Fitting an antibody to the loops of an archaeal DNA polymerase beta subunit

A surface that mixes exposed backbone, hydrophobic side chains and charged groups makes competing demands on a binder. Covering the greasy parts pays off, but any polar group buried along with them needs a partner to replace the water it loses. The site considered here, on an archaeal protein annotated as a DNA polymerase beta subunit, sets this problem for an antibody Fv. All structures and binding effects described below come from computation, and none has been measured.

Target sequence: MIELARSWVSSLGFEVSAFLVGSYARGDFNLWSDVDIVLVSDVFSGNPLKRLENLDPPPGFQVIPLTVSEFRRLVEKRNPLAMEALEHGVVLRDDLRIRGGV

Starting antibody: VH: QVQLVQSGAEVKKPGASVKVSCKASGYTRTLGTINWMRQAPGQGLEWMGWILEINGATKYADKFQGRVTFTLDTSISTAYMELSRLRSDDTAVYYCARNRSPDLAFDYWGQGTLVTVSS VL: DVVMTQSPLSLPVTLGQPASISCRSSQSLVNGDGDNMLHWYLQKPGQSPQLLIYKASNRFSGVPDRFSGSGSGTDFTLKISRVEAEDVGVYYCMQSVQTPRTFGQGTKLEIK

Co-folded model of the target and the binder:
């Protein structure tokens, strides 16, 4: 649910940009049934499993935590989720001006 | 009600370290940050960095990188700021403050801790 | 780093008269959601700072309605419609659009 994702993202107390992508955009995902959130922040470092430690995303959301440089690299390689986040995904929050500034 | 209570004043010699505590109460640990500022006598406010309450991730202002360390003790809801290799120009009142989400303004501040560095 | 410039730095005001404080930033404080990430604080004598206005124009809980904020982008204003004795202190603007967080130099408001 978009509103549940938006509420959770709004509770994050650091600069972050967040986009709803994946199953929301295509409607039917037998390959992955969860709703995907691309979360971009320079708060993140190291092991992706440690990035989300204790941030407690709502159940049923797959969150993909990326640094700014990782996101830019995926855009350069035209990764489908990164391109969807940049161009078509639902904007949940955009502190980093990924859609609004560049 | 939300309170941030800091440790008492400190007098230090150049070259020493100081560790200031900031005990939080009146709210459940958040996905926000505890921010550290300082204010030299008669001067303005300077942001030193933050620590994320939930997992201890840190961001330091470049000026303090390598001299300052932020830590948490979540069991007693307390954040710490340790500043090493003190100089006389580190004499200041040090503040902790909680941010708001998502606007990142500082809504509640500790009472301040005077650190005096003198020979 | 975003440089924050306040004017005036010293503001003597007669009780009951209006006051106005300017804050300018070296770059836009608008984030990707269109919000102005600019906040105002008052530090009364001998006290820690307290939040007055967040996101340029929103009064924080318990702040009297004689305080108002306006502006966007790089130019922001804090207004006090009628200055009271309790308003004495140093006013700071701060940006939260990026790290490091940066403050203006402060505006010392005094009753003349």
């Amino acid at each position: 649910m978009i509103e549940l994702a938006r509420s959770w993202v709004s509770s994050l107390g650091f600069e972050v940009s967040a986009f709803l992508v994946g199953s929301y955009a295509r409607g039917d995902f037998n390959l992955w049934s969860d709703v995907d959130i691309v979360l971009v922040s320079d708060v993140f470092s190291g092991n992706p499993l440690k990035r989300l430690e204790n941030l407690d995303p709502p159940p049923g959301f797959q969150v993909i935590p990326l640094t700014v440089s990782e996101f830019r690299r995926l855009v350069e390689k035209r990764n489908p989720l990164a391109m969807e986040a940049l161009e078509h995904g639902v904007v949940l929050r955009d502190d980093l001006r990924i859609r609004g500034g560049v | 009600q939300v309170q941030l209570v800091q440790s008492g004043a400190e007098v230090k010699k150049p070259g020493a370290s100081v560790k200031v505590s900031c005990k939080a109460s009146g709210y459940t640990r958040t996905l926000g940050t505890i921010n550290w500022m300082r204010q030299a006598p008669g001067q303005g406010l300077e942001w030193m960095g933050w620590i994320l309450e939930i997992n201890g991730a840190t961001k330091y202002a470049d000026k303090f990188q390598g001299r300052v360390t932020f830590t948490l003790d979540t069991s007693i809801s307390t954040a710490y700021m340790e500043l090493s290799r003190l100089r006389s120009d580190d004499t200041a009142v040090y503040y902790c403050a909680r941010n708001r989400s998502p606007d990142l303004a500082f809504d509640y501040w500790g009472q301040g801790t005077l650190v005096t560095v003198s020979s | 780093d975003v440089v924050m410039t306040q004017s005036p730095l010293s503001l003597p005001v007669t009780l009951g008269q209006p006051a106005s404080i300017s804050c300018r930033s070296s770059q836009s404080l608008v984030n990707g959601d269109g919000d102005n990430m600019l906040h105002w604080y008052l530090q009364k004598p001998g006290q820690s700072p307290q939040l007055l206005i967040y996101k340029a124009s929103n009064r924080f809980s318990g702040v009297p309605d004689r305080f108002s904020g306006s502006g966007s982008g790089t130019d922001f204003t804090l207004k006090i419609s009628r200055v009271e004795a309790e308003d004495v202190g140093v006013y700071y603007c701060m940006q939260s659009v990026q790290t490091p967080r940066t403050f203006g130099q402060g505006t010392k408001l005094e009753i003349k």

The prefixes H: and L: mark the antibody's heavy and light chains, and residues without a prefix belong to the target. Numbering is sequential along each chain and follows no antibody scheme.

In the starting model, the heavy chain gathers around the target loop from L12 to E15 and the helical residues S10 and S11 just before it, while also reaching V43, N54 and L55. The light chain lays CDR-L1 against R93, D94 and D95, where a strand runs into a loop, and pairs L:R101 with E15. This design is the first lead, and each variant is made from the current lead and compared with it.

Assuming the antibody acquires H:N55→Q and L:G32→A, the complex is predicted to be less stable. H:N55, in CDR-H2, has no consistent target contact, whereas L:G32, in CDR-L1, forms a hydrogen bond with D94, backbone to backbone. An added methyl group could disturb so close an approach, but the variant has no reliable modelled pose and the effects of the two mutations cannot be separated. Neither is kept.

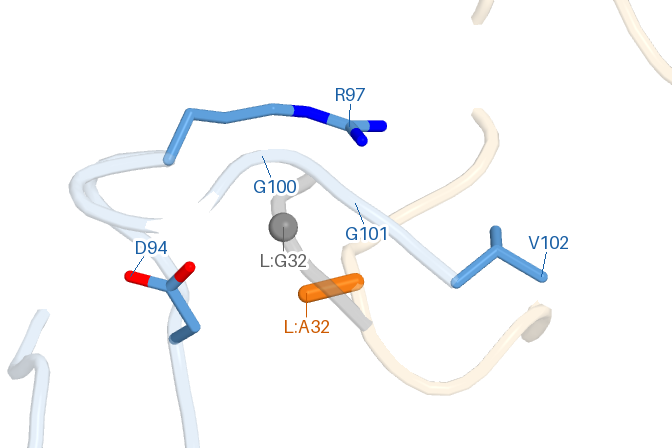
L:G32→A near D94, R97 and G100, with the old residue in gray, the new one in orange and target residues in blue. Each close-up shows one of several predicted models, with close polar atoms joined by dashes; a bond that most other predictions lack is treated as absent in the text.

When L:G32→H alone is introduced into the current lead, predicted binding declines sharply. The model cannot place this variant with confidence, so the fate of the bond to D94 is unknown. Glycine fits tight spaces and adopts backbone angles that other residues resist, and a bulky imidazole ring plausibly forfeits one or both advantages. The glycine stays.

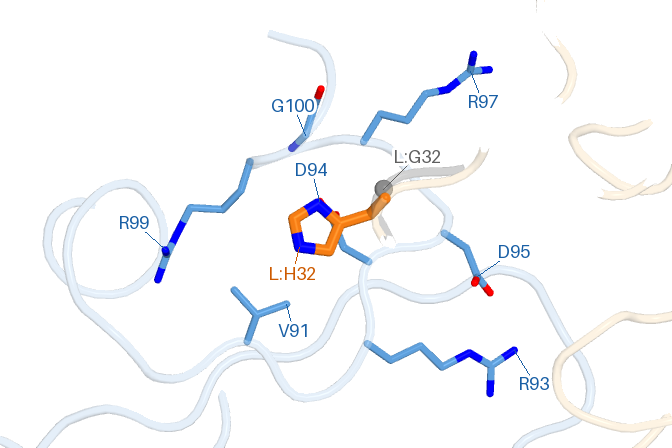
L:G32→H, overlaid on the lead's pose, near R93, D94, D95 and R97.

Combining H:L104→T with L:G32→A is expected to weaken binding greatly. In the lead, H:L104 of CDR-H3 rests against G13, F14 and E15. Threonine is shorter and more polar, so it probably covers this loop less well, while alanine again alters the residue bonded to D94. No dependable structure emerges to divide the blame, and both mutations are discarded.

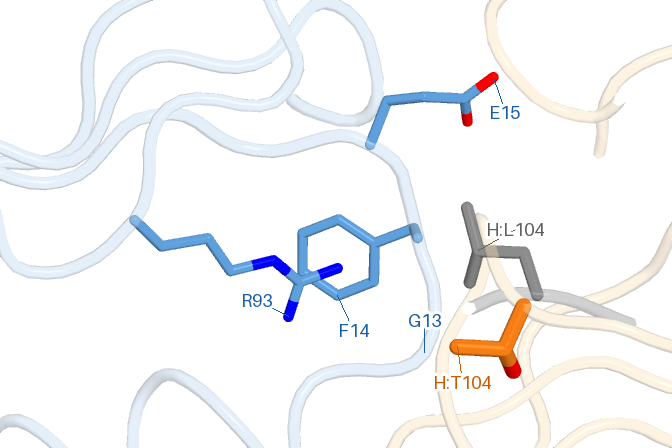
H:L104→T, overlaid on the lead's pose, near G13, F14 and E15.

After L:S28→M, computed binding remains comparable. This CDR-L1 serine only grazes R97. With methionine, the position gains a backbone hydrogen bond to R97, but L:D33 stops packing against D94. The gain and the loss may cancel, and the current lead keeps its serine.

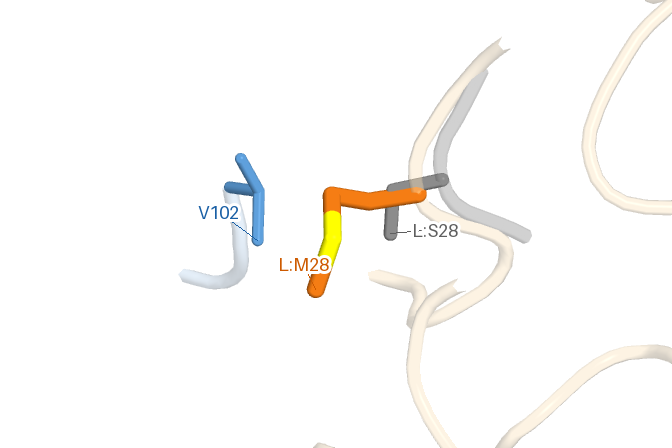
L:S28→M shown with target residue V102.

The H:T33→L variant is one to drop, as it is predicted to bind far worse. H:T33, in CDR-H1, makes only glancing contact with G13, and the leucine version yields no trustworthy pose. A light contact need not mean spare room. Leucine may be too large to sit beside this loop, and it also lacks the hydroxyl that threonine can offer to exposed backbone.

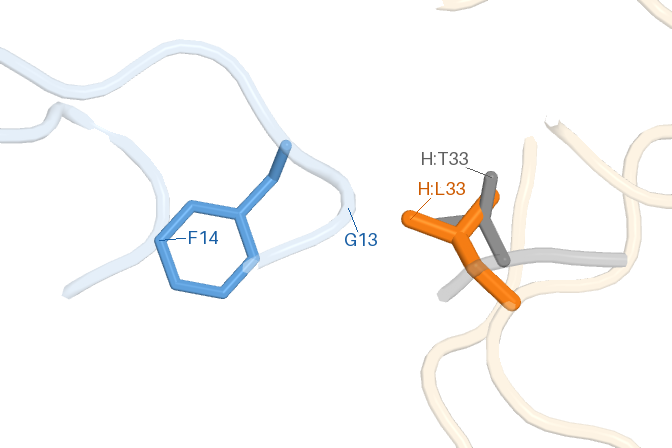
H:T33→L, overlaid on the lead's pose, near G13 and F14.

If the antibody takes on H:P102→T, the modelled complex becomes less stable. The proline, in CDR-H3, leans on S10 of the target helix, while the placement of the threonine variant is uncertain. Threonine branches right next to the backbone, which may suit this part of the antibody loop poorly. The mutation is set aside.

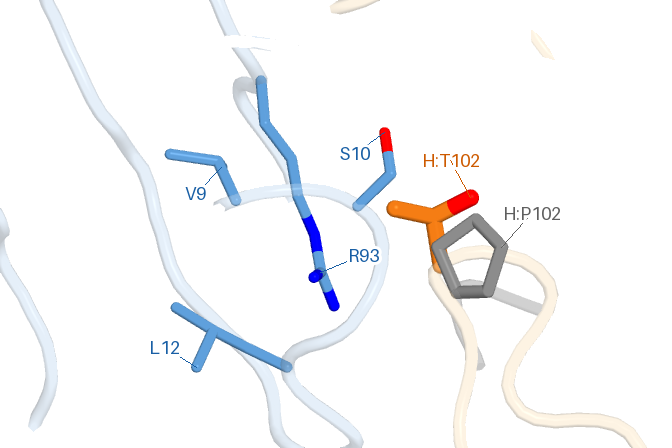
H:P102→T near V9, S10, L12 and R93.

With H:L104→V introduced into the current lead, predicted binding falls steeply. This time the leucine that covers G13, F14 and E15 changes alone, and its replacement is still hydrophobic. There is no credible pose to inspect, but the result suggests that reach and shape matter here, since valine, like the threonine tried earlier, is shorter and branches sooner. Leucine is retained.

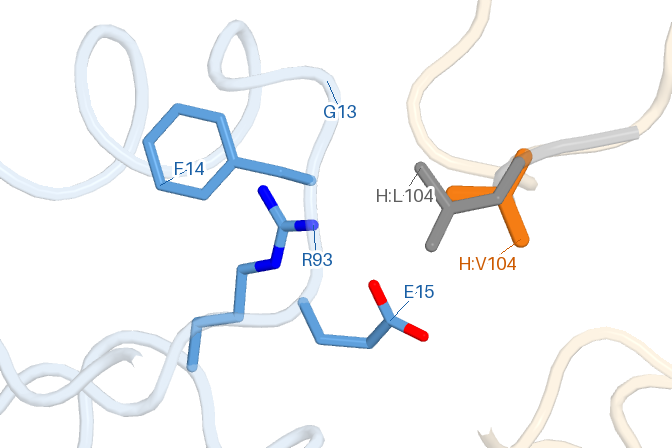
H:L104→V, overlaid on the lead's pose, near G13, F14 and E15.

H:P102→N is expected to leave binding about as it is. Asparagine preserves the contact with S10 and also reaches R93, but the neighbouring H:S101 loses its hydrogen bond to the backbone of S11. This looks like an even trade, and it suggests that the proline ring is dispensable. The current lead is unchanged.

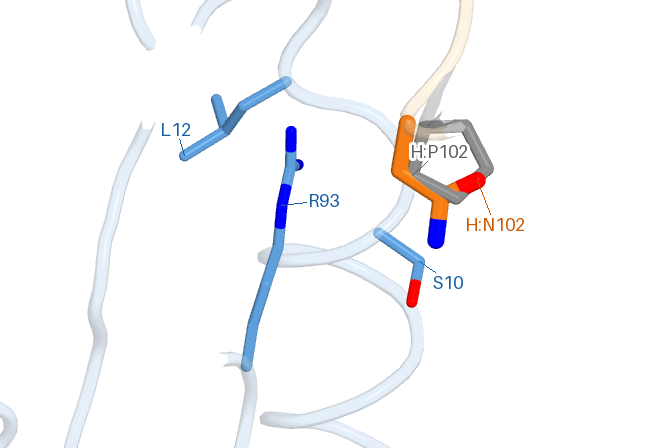
H:P102→N near S10, L12 and R93.

After L:V30→W and L:D33→P, computed binding deteriorates badly. Both lie in CDR-L1, where L:V30 merely brushes R97, while L:D33 lies against R93 and D94 and hydrogen-bonds to the D94 backbone. Proline removes both the carboxylate and the backbone NH, and tryptophan adds considerable bulk. Either could unsettle the loop, but the variant's structure is too uncertain to tell, and the pair is rejected.

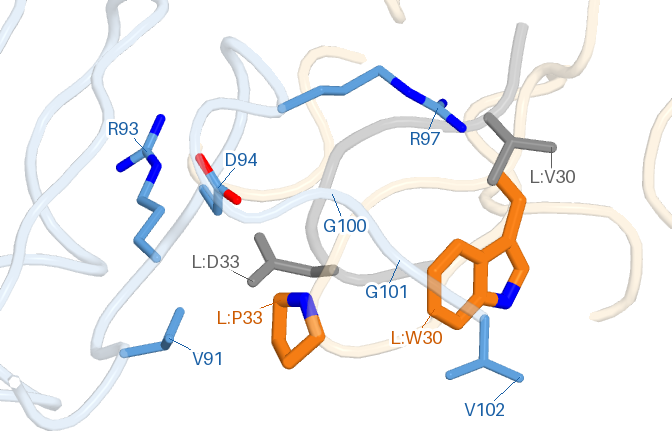
L:D33→P and L:V30→W near V91, R93, D94 and R97.

The variant carrying H:S101→V and L:R101→N is another to drop, with much weaker predicted binding. In the lead, H:S101 of CDR-H3 sits against S11 and hydrogen-bonds to the backbone of S11 and G13, and L:R101 of CDR-L3 forms a salt bridge with E15. Valine trades the hydroxyl for extra bulk, while asparagine has neither the charge nor the length of arginine. With no firm pose, the loss cannot be assigned to either.

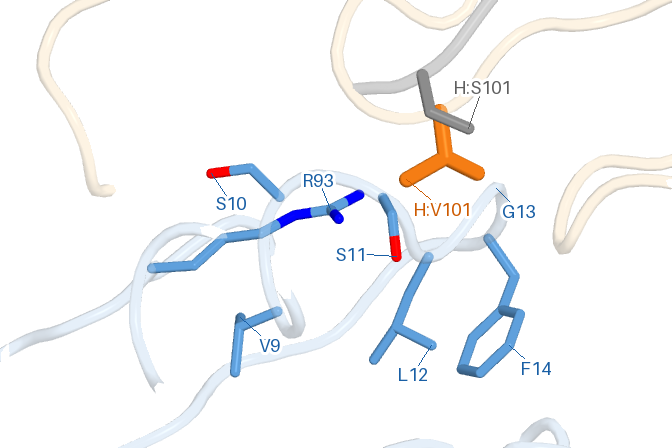
H:S101→V, overlaid on the lead's pose, near S10, S11, L12 and G13.

Assuming the antibody acquires L:G32→D, the complex is predicted to be far less stable. The new contacts are unresolved, but aspartate would bring negative charge toward D94, the glycine's bonding partner, and toward D95. Since histidine also fares badly, the simpler inference is that this position tolerates side chains poorly, with repulsion a possible extra cost. Glycine again stays.

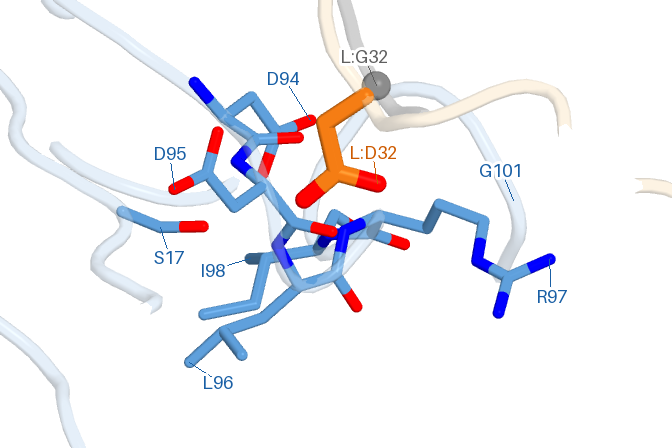
L:G32→D, overlaid on the lead's pose, near D94, D95, L96 and R97.

When H:P102→K is introduced, predicted binding improves, and this variant becomes the current lead. Lysine packs against S10 and R93, and its backbone forms a hydrogen bond with that of S10, although H:S101 gives up its bond to S11. Asparagine makes a similar exchange without the bond to S10, so that bond is a plausible source of the gain. Merely supplying the NH that proline lacks seems insufficient, because threonine and asparagine have one too. The contact with R93 is no salt bridge, as both residues are positive.

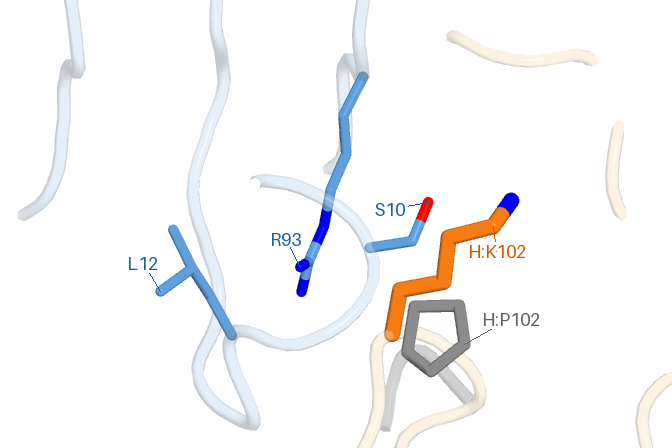
H:P102→K near S10, L12 and R93.

Together, H:R100→E and H:S101→G are expected to improve binding, and both are carried forward. Arginine skims S11 and G13, whereas the glutamate has no lasting target contact. H:S101 by now only brushes S10, L12 and G13, and glycine does the same while also grazing S11. These faint contacts do not explain the gain. A more relaxed CDR-H3, or less positive charge near H:K102, might contribute, but neither mutation is tested alone.

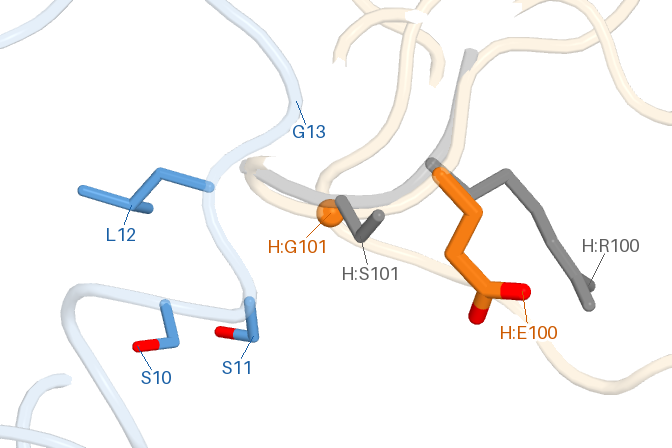
H:S101→G and H:R100→E near S10, S11, L12 and G13.

After L:N31→I and L:D33→E, modelled binding deteriorates severely. Isoleucine still lies against D95 but lacks the hydrogen bond that asparagine makes to it in the current lead. Glutamate loses the aspartate's packing against R93 and D94 and its bond to the D94 backbone, managing only a faint touch on V91. Across the interface, a hydrogen bond that H:T33 now makes to the G13 backbone also disappears. The pair seems to disturb the fit beyond CDR-L1 even though it conserves charge, and it is discarded.

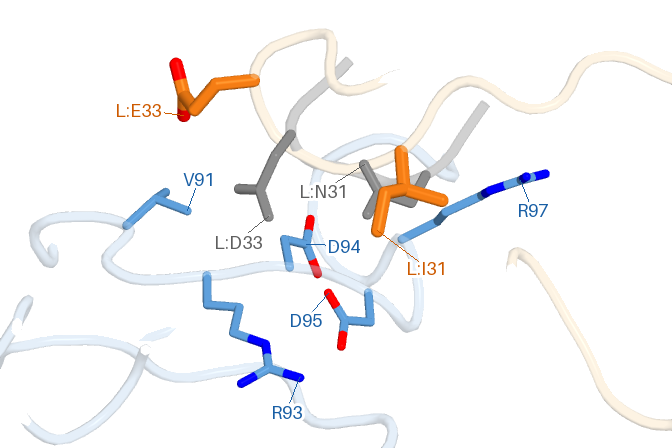
L:D33→E and L:N31→I near V91, R93, D94 and D95.

The H:N99→V variant is a keeper, predicted to bind the target better. This CDR-H3 asparagine hydrogen-bonds to the backbone of G13, and valine packs against G13 instead, while H:L104 ceases to do so. A buried hydrogen bond must repay the cost of stripping water from its partners. With H:T33 also bonding to the G13 backbone, a compact nonpolar side chain may be the better bargain.

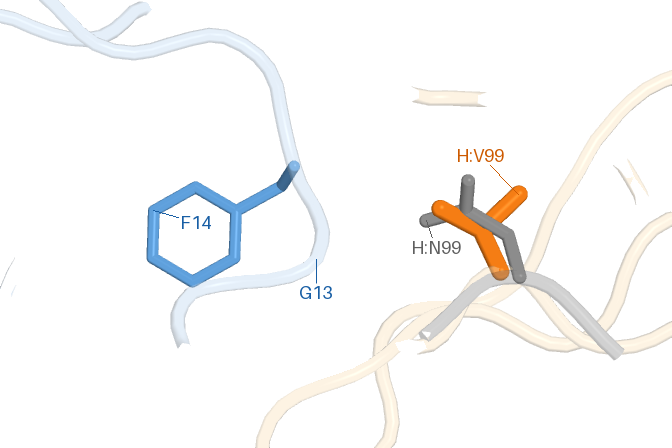
H:N99→V near G13 and F14.

This last variant is the best of the series. It carries H:N99→V, H:R100→E, H:S101→G and H:P102→K, all in CDR-H3, and is predicted to bind far better than the starting antibody, although confidence in its modelled interface is only moderate.

Final antibody: VH: QVQLVQSGAEVKKPGASVKVSCKASGYTRTLGTINWMRQAPGQGLEWMGWILEINGATKYADKFQGRVTFTLDTSISTAYMELSRLRSDDTAVYYCARVEGKDLAFDYWGQGTLVTVSS VL: DVVMTQSPLSLPVTLGQPASISCRSSQSLVNGDGDNMLHWYLQKPGQSPQLLIYKASNRFSGVPDRFSGSGSGTDFTLKISRVEAEDVGVYYCMQSVQTPRTFGQGTKLEIK

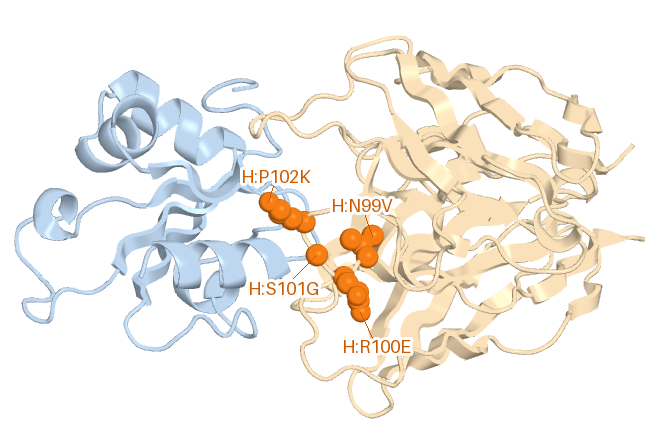
The whole final complex, with the target in pale blue, the antibody in pale orange and side chains that differ from the start as orange spheres.

The predictions favor a binder that pairs with this target's exposed backbone and surrounds those bonds with well-fitted hydrophobic side chains. In the final model, H:L31 and H:T33 bond to the backbone of G13, H:K102 to that of S10, and L:G32 and L:D33 to that of D94. H:L31, H:W50, H:L52 and H:I54 cover the patch formed by L12, F14, V43 and L55, and H:L104 lies over F14 and E15. Salt bridges join L:R101 to E15 and H:R29 to D56, though no variant isolates their worth.

In CDR-H3, the favored residues are a compact valine at H:99, glutamate and glycine as a pair at H:100 and H:101, a long, flexible lysine at H:102, and leucine with its full reach at H:104. Elsewhere, the predictions favor a small hydroxyl-bearing threonine at H:33, glycine at L:32 and, on the evidence of paired mutations only, short polar side chains at L:31 and L:33. They argue against adding a side chain at L:32, placing leucine at H:33 or threonine at H:102, and shortening H:104, even to another hydrophobic residue.